Tuning an antibody against a Lysinibacillus thioredoxin domain

The surface this antibody covers is a largely nonpolar patch on a thioredoxin domain-containing protein from Lysinibacillus. A strand with an accessible backbone runs beside a short helix, and loops frame the two. Every structure and binding effect described here comes from computation, and none has been measured.

The target sequence is: MNDHRRFLKSFSTNNVGDFFPNQLTLDIEGNTIDTSEISDSPCGYFVFLAGTNCDACNFSVIEEFINKYQKFNYLMLLQGSIEKVNINMDIYSCSMRLISNQLNGNGLIPSVLVINPKGQIVANGIFNSLDILEAIAWPLLHVYNDKKED

The starting antibody Fv is: VH: QVQLVQSGAEVKKPGSSVKVSCKASGGTFNKYTLSWVRQAPGQGLEWMGGILLLFGIPNYAQKFQGRVTITADESTSTAYMELSSLRSEDTAVYYCARDPNPGFNYAGFNVEYEVIWGQGTTVTVSS VL: QSALTQPASVSASPGQSITISCTGTSSDVGFGFFVSWYQQHPGKAPKLLIFDVSRRPSGVSHRFSGSKSGNTASLTISGLQAEDEADYYCSSLIGPGAWVFGTGTKVTVL

Here is the predicted structure of the unmutated complex.
């Protein structure tokens, strides 16, 4: 009798198509946040997953993106101390393992979830530059930011 | 049934450049990353760089930054790697490899994970 | 990025099991990284054995399994066979379209 069932559920690497949950548990102590607004946003939502001990995490790219695209809503889920990230957005400290499990994610950081106004994840990806972040974000940028004011 | 077919072996002098091609057979439009990986005789695999084919955005290993250029032509399903200022230690087999880019996903991009390797291209750098 | 560290060689007799380690820093292997394993016979291109730490592509024997603990990924080959004699490499995704390979392990079947 082989134990094949131990591999099936926990190894999903792609949450595109899933609806973002209405609540997230942030840590092993059971602290939660209400995320229900993510499923009813005007133009869509970007959720960033990052860490302060993440050598690849470039917070200046995130800041540049948010400043350039101000019609969207933004959330950062951060493993580590919030005081080390000086960006004007909602930031919550978390266990990235718990967040990844709840989101059926692959645990890669720094990453972004691109979420349409109905709360469905339409893209995800890791990034190290504004160009790549814009490429991942294109499903929302193309639809909701097609007028260039500048 | 996708295959990656690379250009033939090259013998080069130090100081010159080499350009290796990698053509995807089977007609699959590329929602993929294509990487170049080399292996010197008796040595391990060394990632040189890759290109996100959908957007044409290259990424290079720091060791090769400034000497390697990776490009792609979507109309012919062909990627290229050019390595300049060749030295004897650049003697190696050069592989291309295609993967589904697990770091990047869109809705409707639902592909089975697999990595396809080219047959390798031997580049010999000698006086 | 530094290469992932693997033992240079491992040997065992047919029918035995072996485990090959692949160790990186906390940003490479431990949390949030996609680890793959490749088999390479002499003169051949590498072949994917394991992706995403523990998942097996179609057509790869169940004798190959992968796991991770902390900053170390492991490949286990059970029921060792003569054709398993090859070089084995781990790799990790370190950025968008960017990879790093391990130093490689030569497996000898005695």
């Amino acid at each position: 009798m082989n134990d094949h069932r131990r591999f099936l559920k926990s190894f999903s690497t792609n949450n595109v198509g899933d609806f973002f949950p209405n609540q997230l548990t942030l840590d092993i102590e059971g602290n939660t946040i209400d995320t229900s607004e993510i499923s009813d946003s005007p133009c869509g939502y970007f959720v960033f997953l990052a860490g302060t001990n993440c050598d690849a995490c470039n917070f200046s790219v995130i800041e540049e993106f948010i400043n350039k695209y101000q019609k969207f809503n933004y959330l950062m889920l951060l493993q580590g101390s919030i005081e080390k990230v000086n960006i004007n957005m909602d930031i919550y400290s978390c266990s990235m393992r718990l967040i990844s499990n709840q989101l059926n994610g692959n645990g890669l950081i720094p990453s972004v979830l691109v979420i349409n106004p109905k709360g469905q994840i339409v893209a995800n990806g890791i990034f190290n530059s504004l160009d790549i972040l814009e490429a991942i974000a294109w499903p929302l940028l193309h639809v909701y930011n097609d007028k260039k004011e500048d | 049934q996708v295959q990656l077919v690379q250009s033939g072996a090259e013998v080069k002098k130090p100081g010159s450049s080499v350009k290796v091609s990698c053509k995807a057979s089977g007609g699959t439009f590329n929602k993929y990353t294509l990487s170049w990986v080399r292996q010197a005789p008796g040595q391990g695999l060394e990632w040189m760089g890759g290109i996100l084919l959908l957007f044409g955005i290259p990424n290079y290993a720091q060791k090769f930054q400034g000497r390697v250029t990776i490009t792609a032509d979507e109309s012919t399903s062909t990627a290229y790697m050019e390595l300049s200022s060749l030295r004897s230690e650049d003697t190696a087999v050069y592989y291309c490899a295609r993967d589904p880019n697990p770091g990047f996903n869109y809705a409707g991009f639902n592909v089975e994970y697999e990595v396809i390797w080219g047959q390798g291209t031997t580049v010999t750098v000698s006086s | 990025q530094s290469a992932l560290t693997q033992p240079a060689s491992v040997s065992a007799s047919p029918g035995q099991s072996i485990t090959i380690s692949c160790t990186g820093t906390s940003s490479d292997v431990g949390f949030g990284f996609f680890v793959s394993w490749y088999q390479q016979h002499p003169g051949k291109a590498p072949k994917l054995l394991i992706f995403d730490v523990s998942r097996r592509p179609s057509g790869v024997s169940h004798r190959f399994s992968g796991s991770k603990s902390g900053n170390t990924a492991s490949l286990t080959i059970s029921g060792l066979q003569a054709e398993d004699e090859a070089d084995y490499y781990c790799s990790s995704l370190i950025g968008p379209g960017a990879w790093v390979f391990g130093t490689g392990t030569k497996v000898t079947v005695l």

Antibody residues carry H: or L: for the heavy or light chain, and residues without a prefix belong to the target. Numbering runs sequentially along each chain rather than following an antibody scheme. At the start, CDR-H3 lies along the strand from Val122 to Ile126, CDR-H2 meets the helix at Ile132 and Ala135, and the light chain reaches the surroundings. Each trial mutates the baseline, the best design so far.

Trial 1 is H:Y106D. In CDR-H3, H:Tyr106 rests against Ala123, Ile136 and Pro139 and hydrogen-bonds to the backbone of Ala135. The variant ranks far worse, and the prediction cannot place it on the target with confidence. Aspartate is probably too short to span strand and helix, and its charge suits these nonpolar neighbors poorly.

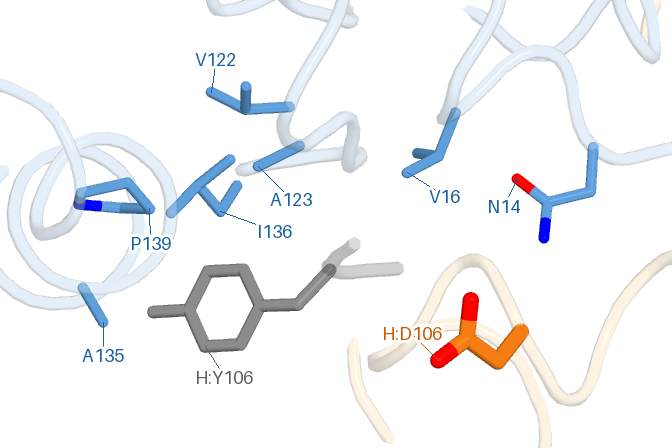
H:Y106D near Ala123, Ala135, Ile136 and Pro139, with the old side chain in gray, the new one in orange and target residues in blue. Dashes in these pictures mark polar contacts in a single prediction; the discussion ignores those that don't recur across predictions.

Trial 2, H:G103D, adds a side chain where CDR-H3 makes a backbone-to-backbone hydrogen bond with Ile126. It is predicted to weaken binding greatly, and no reliable complex emerges. Glycine may allow a close approach or a backbone shape that aspartate cannot, and a charge beside isoleucine could add to the cost.

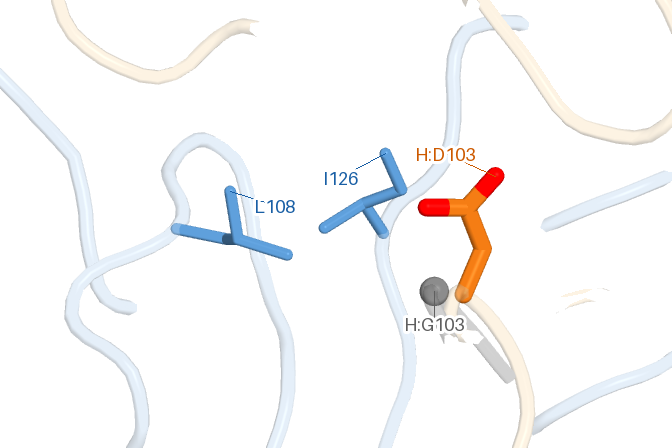
H:G103D with Leu108 and Ile126.

Trial 3 moves to CDR-H2 with H:F55M, replacing a ring that leans on Ala135. The mutant comes out far behind in the prediction, with its position on the target uncertain. Methionine is also hydrophobic, so the inference is that shape matters: a flat, rigid ring may cover the small alanine better than a flexible chain.

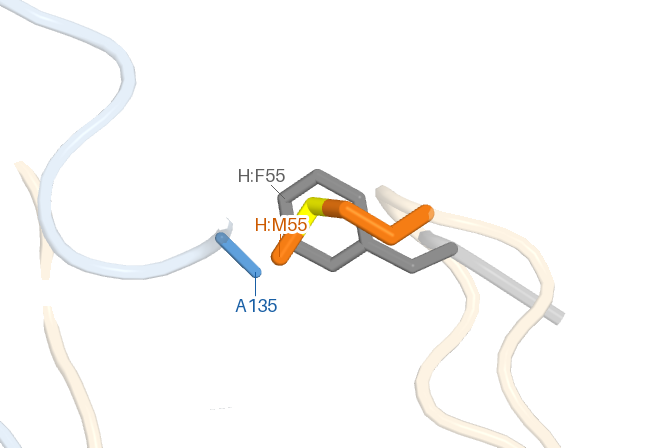
H:F55M beside Ala135.

Trial 4 combines H:F55I and H:F104S, removing the rings that touch Ala135 and Ile136, respectively. The calculation strongly disfavors the pair and finds no convincing way to dock it. Less nonpolar cover for the helix is a plausible cause, though the blame cannot be divided between the mutations.

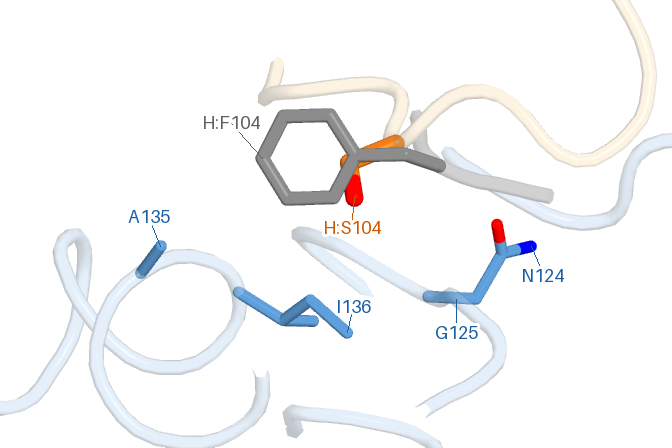
H:F104S with Asn124, Gly125, Ala135 and Ile136.

Trial 5 pairs H:V111E, at a CDR-H3 position with no lasting target contact, with L:G32S, at a CDR-L1 glycine that grazes Gly107 and Leu108. This design ranks worse. L:Ser32 and L:Phe34 now both meet Leu108, while L:Phe31 loses Arg97 and H:Glu111 stays clear of the target. The lost contact or the new charge might be responsible, but added contacts evidently do not guarantee a better prediction.

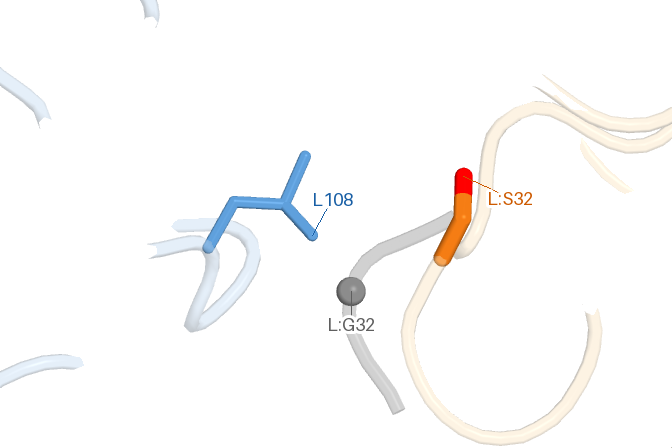
L:G32S next to Leu108.

Trial 6 returns to the tyrosine lying across Ala123, Ile136 and Pro139, this time with H:Y106Q. The mutation is expected to reduce affinity sharply, and the modelled binding mode is unreliable. Glutamine is neutral and can donate hydrogen bonds, so charge alone does not explain the aspartate result. Both substitutions remove the aromatic ring, which is likely the shared problem.

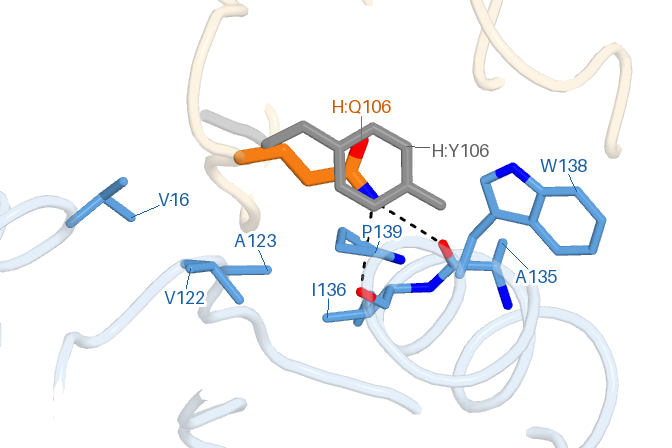
H:Y106Q among Val122, Ala123, Ala135, Ile136, Trp138 and Pro139.

In trial 7, L:S54L alters a CDR-L2 serine that has no regular contact with the target. The ranking is essentially unchanged. The leucine reaches Phe11, a reasonable hydrophobic partner, but L:Phe31 loses Arg97, and the two effects may cancel. The mutation is not kept.

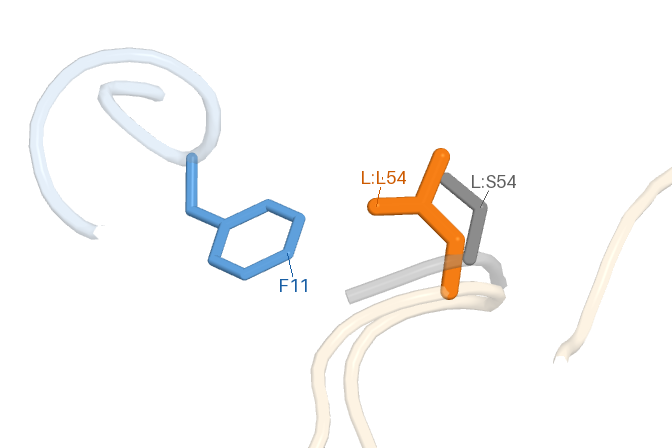
L:S54L beside Phe11.

Trial 8 tests L:F31D in CDR-L1, where the phenylalanine lies against Met96 and Arg97. It ranks far worse, without a trustworthy model of the complex. An aspartate might in principle pair with the arginine, but the ring seems more useful, perhaps for covering methionine and the arginine's carbon chain or for shaping its own loop.

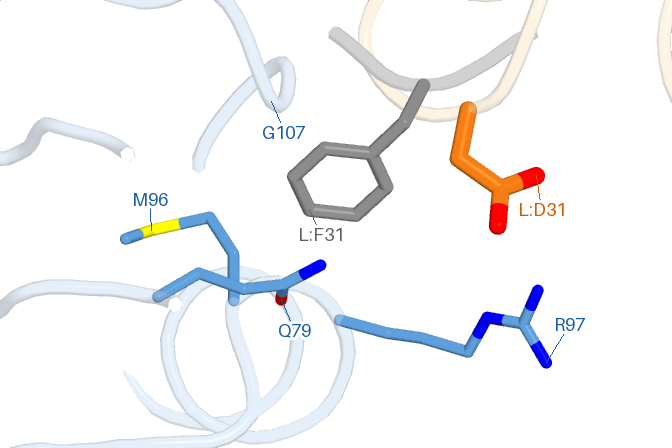
L:F31D with Gln79, Met96, Arg97 and Gly107.

Trial 9 applies H:P102L to what is still the starting design, changing a CDR-H3 proline that only brushes Asn106. The calculation favors it, and it becomes the baseline. The leucine makes no persistent target contact, but the antibody shifts on the surface. Removing proline's backbone constraint may let the loop settle differently, though the contacts themselves offer no explanation.

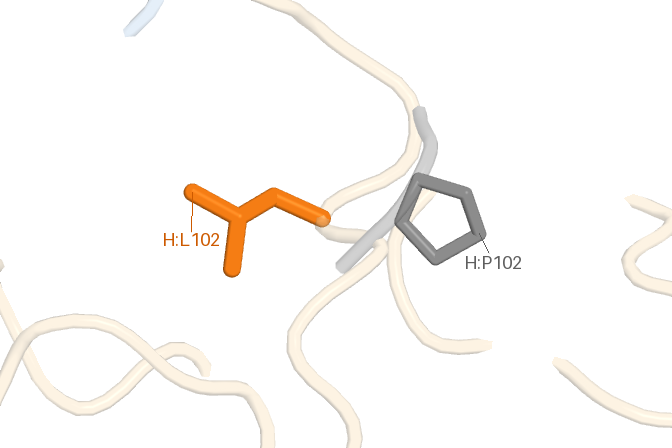
H:P102L, with no target residue close enough to be drawn.

Trial 10 brings together L:G32Y, at the glycine skimming Leu108, and L:A98S, at a CDR-L3 position without a stable target contact. The pair comes out ahead in the prediction, and both mutations join H:P102L in the baseline. The antibody moves again, yet neither new side chain engages the target consistently. An effect on loop shape is possible, and neither mutation can take the credit alone.

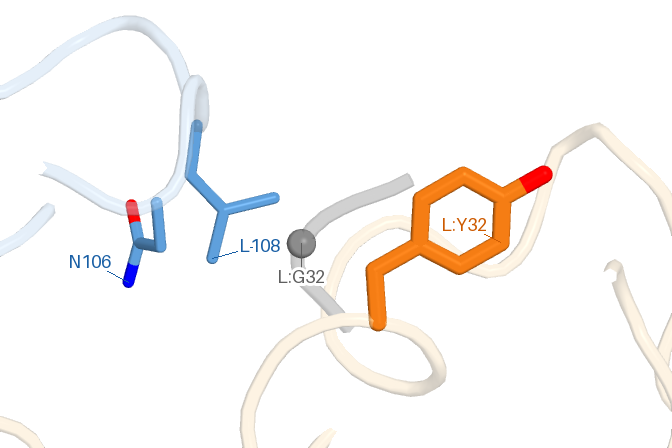
L:G32Y near Asn106 and Leu108.

Trial 11 makes two CDR-L1 mutations, L:S26H and L:F33G. The serine has no steady partner on the target, while the phenylalanine touches Asn106 and Leu108. The result ranks about level with the baseline, which stays as it is. Neither new residue holds a contact, but in a shifted complex L:Tyr32 meets Leu108 and Ile126. One aromatic residue may be standing in for its neighbor.

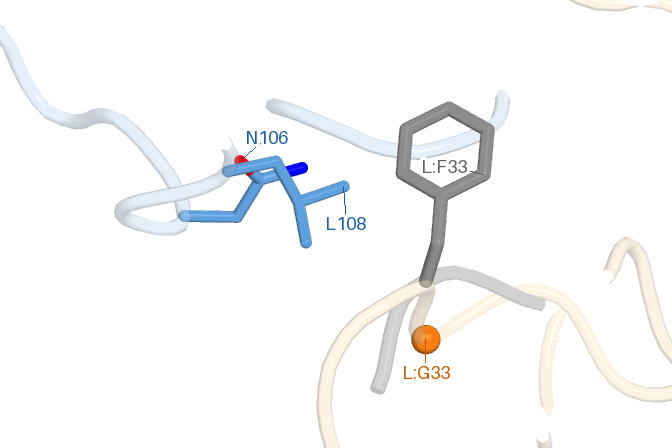
L:F33G with Asn106 and Leu108.

Trial 12 couples H:F55W with L:D52S. In the current baseline H:Phe55 contacts Ala135 and Trp138, while L:Asp52, in CDR-L2, lies against Phe11 and Ser12 and hydrogen-bonds to the Ser12 backbone. Together the mutations are predicted to weaken binding substantially. The tryptophan keeps the same partners, but the serine loses the hydrogen bond and scarcely reaches Phe11. As the antibody repositions, L:Phe33 leaves Leu108 and L:Tyr32 gains Ile126. The lost bond or the bulkier ring could each be at fault.

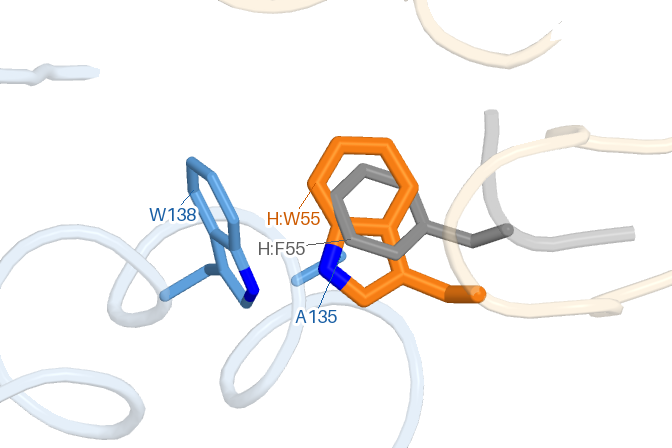
H:F55W against Ala135 and Trp138.

Trial 13 pairs H:G108A in CDR-H3 with L:S26H, both at positions lacking lasting target contacts. This combination is expected to enhance affinity, and both mutations are carried forward. Neither new residue takes hold of the target, but the complex adjusts so that H:Leu54 meets Trp138 and L:Asp52 lets go of Phe11. Alanine could stiffen the loop, although the trial does not separate its effect from the histidine's.

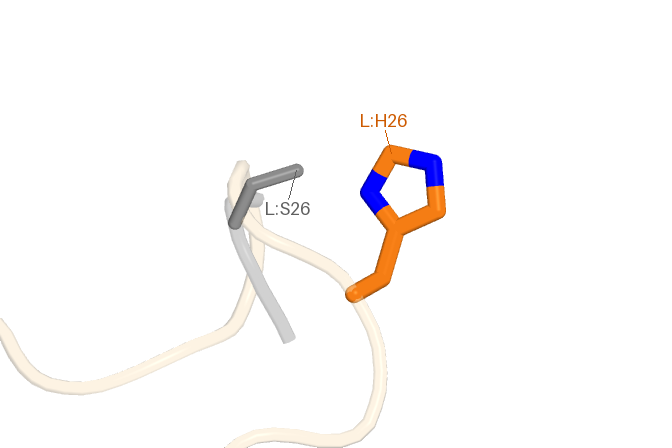
L:S26H, with no target residue near enough to appear.

Trial 14 introduces H:I57V and H:N105D. H:Ile57 in CDR-H2 now sits against Asp131, and H:Asn105 in CDR-H3 touches Asn14 and Asn124, bonding to the latter through both the backbone and an additional hydrogen bond. The variant falls far behind in the prediction and is set aside. In the shifted complex, valine still meets Asp131. The aspartate keeps the backbone bond but gives up the other Asn124 bond and Asn14, instead touching Val16 and hydrogen-bonding to Ser12. Losing the amide's hydrogen-bond donor is a likely cause, though the shorter valine may contribute.

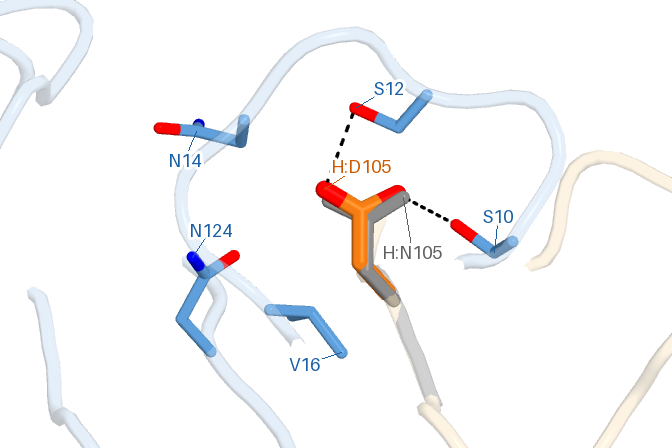
H:N105D among Ser10, Ser12, Asn14, Val16 and Asn124.

Trial 15 combines H:Y106F with the reversion L:H26S. The tyrosine touches Ala123, Ile136, Trp138 and Pro139 and bonds to the Ala135 backbone, while the histidine has no regular target contact. The calculation disfavors the pair, so the baseline stands. The antibody shifts and phenylalanine keeps the nonpolar contacts, but without a hydroxyl it merely touches Ala135. This milder loss than with aspartate or glutamine suggests that the ring does much of the work and the hydroxyl adds to it, although the reversion may share the blame.

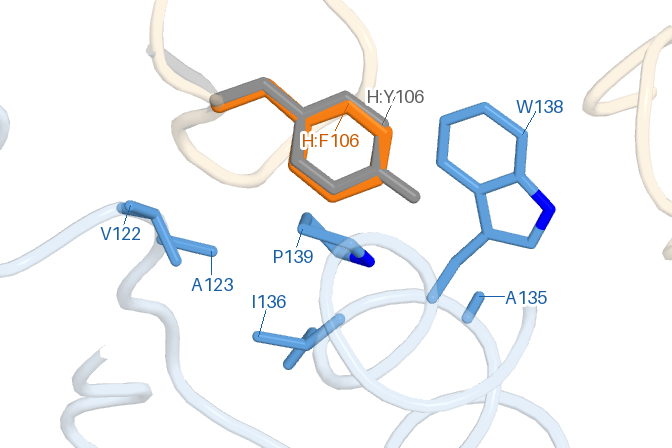
H:Y106F with Val122, Ala123, Ala135, Ile136, Trp138 and Pro139.

The best design overall is the one from trial 13, carrying H:P102L, H:G108A, L:S26H, L:G32Y and L:A98S. It ranks far better than the start, and its interface is predicted with confidence.

Its sequence is: VH: QVQLVQSGAEVKKPGSSVKVSCKASGGTFNKYTLSWVRQAPGQGLEWMGGILLLFGIPNYAQKFQGRVTITADESTSTAYMELSSLRSEDTAVYYCARDPNLGFNYAAFNVEYEVIWGQGTTVTVSS VL: QSALTQPASVSASPGQSITISCTGTHSDVGFYFFVSWYQQHPGKAPKLLIFDVSRRPSGVSHRFSGSKSGNTASLTISGLQAEDEADYYCSSLIGPGSWVFGTGTKVTVL

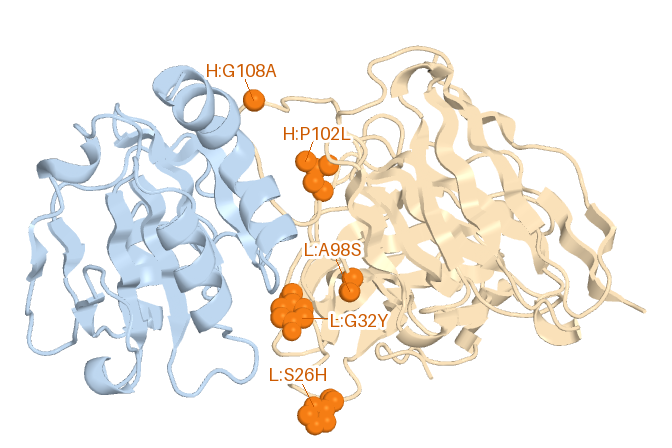
The whole final complex, with the target in pale blue, the antibody in pale orange and the side chains that differ from the start as orange spheres.

For this target, the predictions favor a CDR-H3 that pairs with the strand and covers the adjacent helix with rings. H:Asn105 and H:Ala107 bond to the backbones of Asn124 and Val122, and a neutral amide appears to suit H:105. H:106 does best as tyrosine, with its ring over Ala123, Ile136, Trp138 and Pro139 and a hydrogen bond to Ala135. H:Phe55 and H:Phe104 cover Ala135, while H:Leu54, H:Phe55 and H:Phe109 gather around Trp138. At the margins, L:Pro96 meets Ile126 through Asn128, L:Phe33 meets Leu108, and the framework residue L:Lys68 reaches Phe11.

The calculations argue against trading the rings over the helix for smaller or polar side chains, and against aspartate at H:103, H:106 or L:31. Even seemingly mild substitutions at H:55 are disfavored, though only methionine is tested alone. The predicted gains come from loop positions with little or no direct contact, so the favored approach is to preserve the aromatic and hydrogen-bonding core and vary the residues that may position it.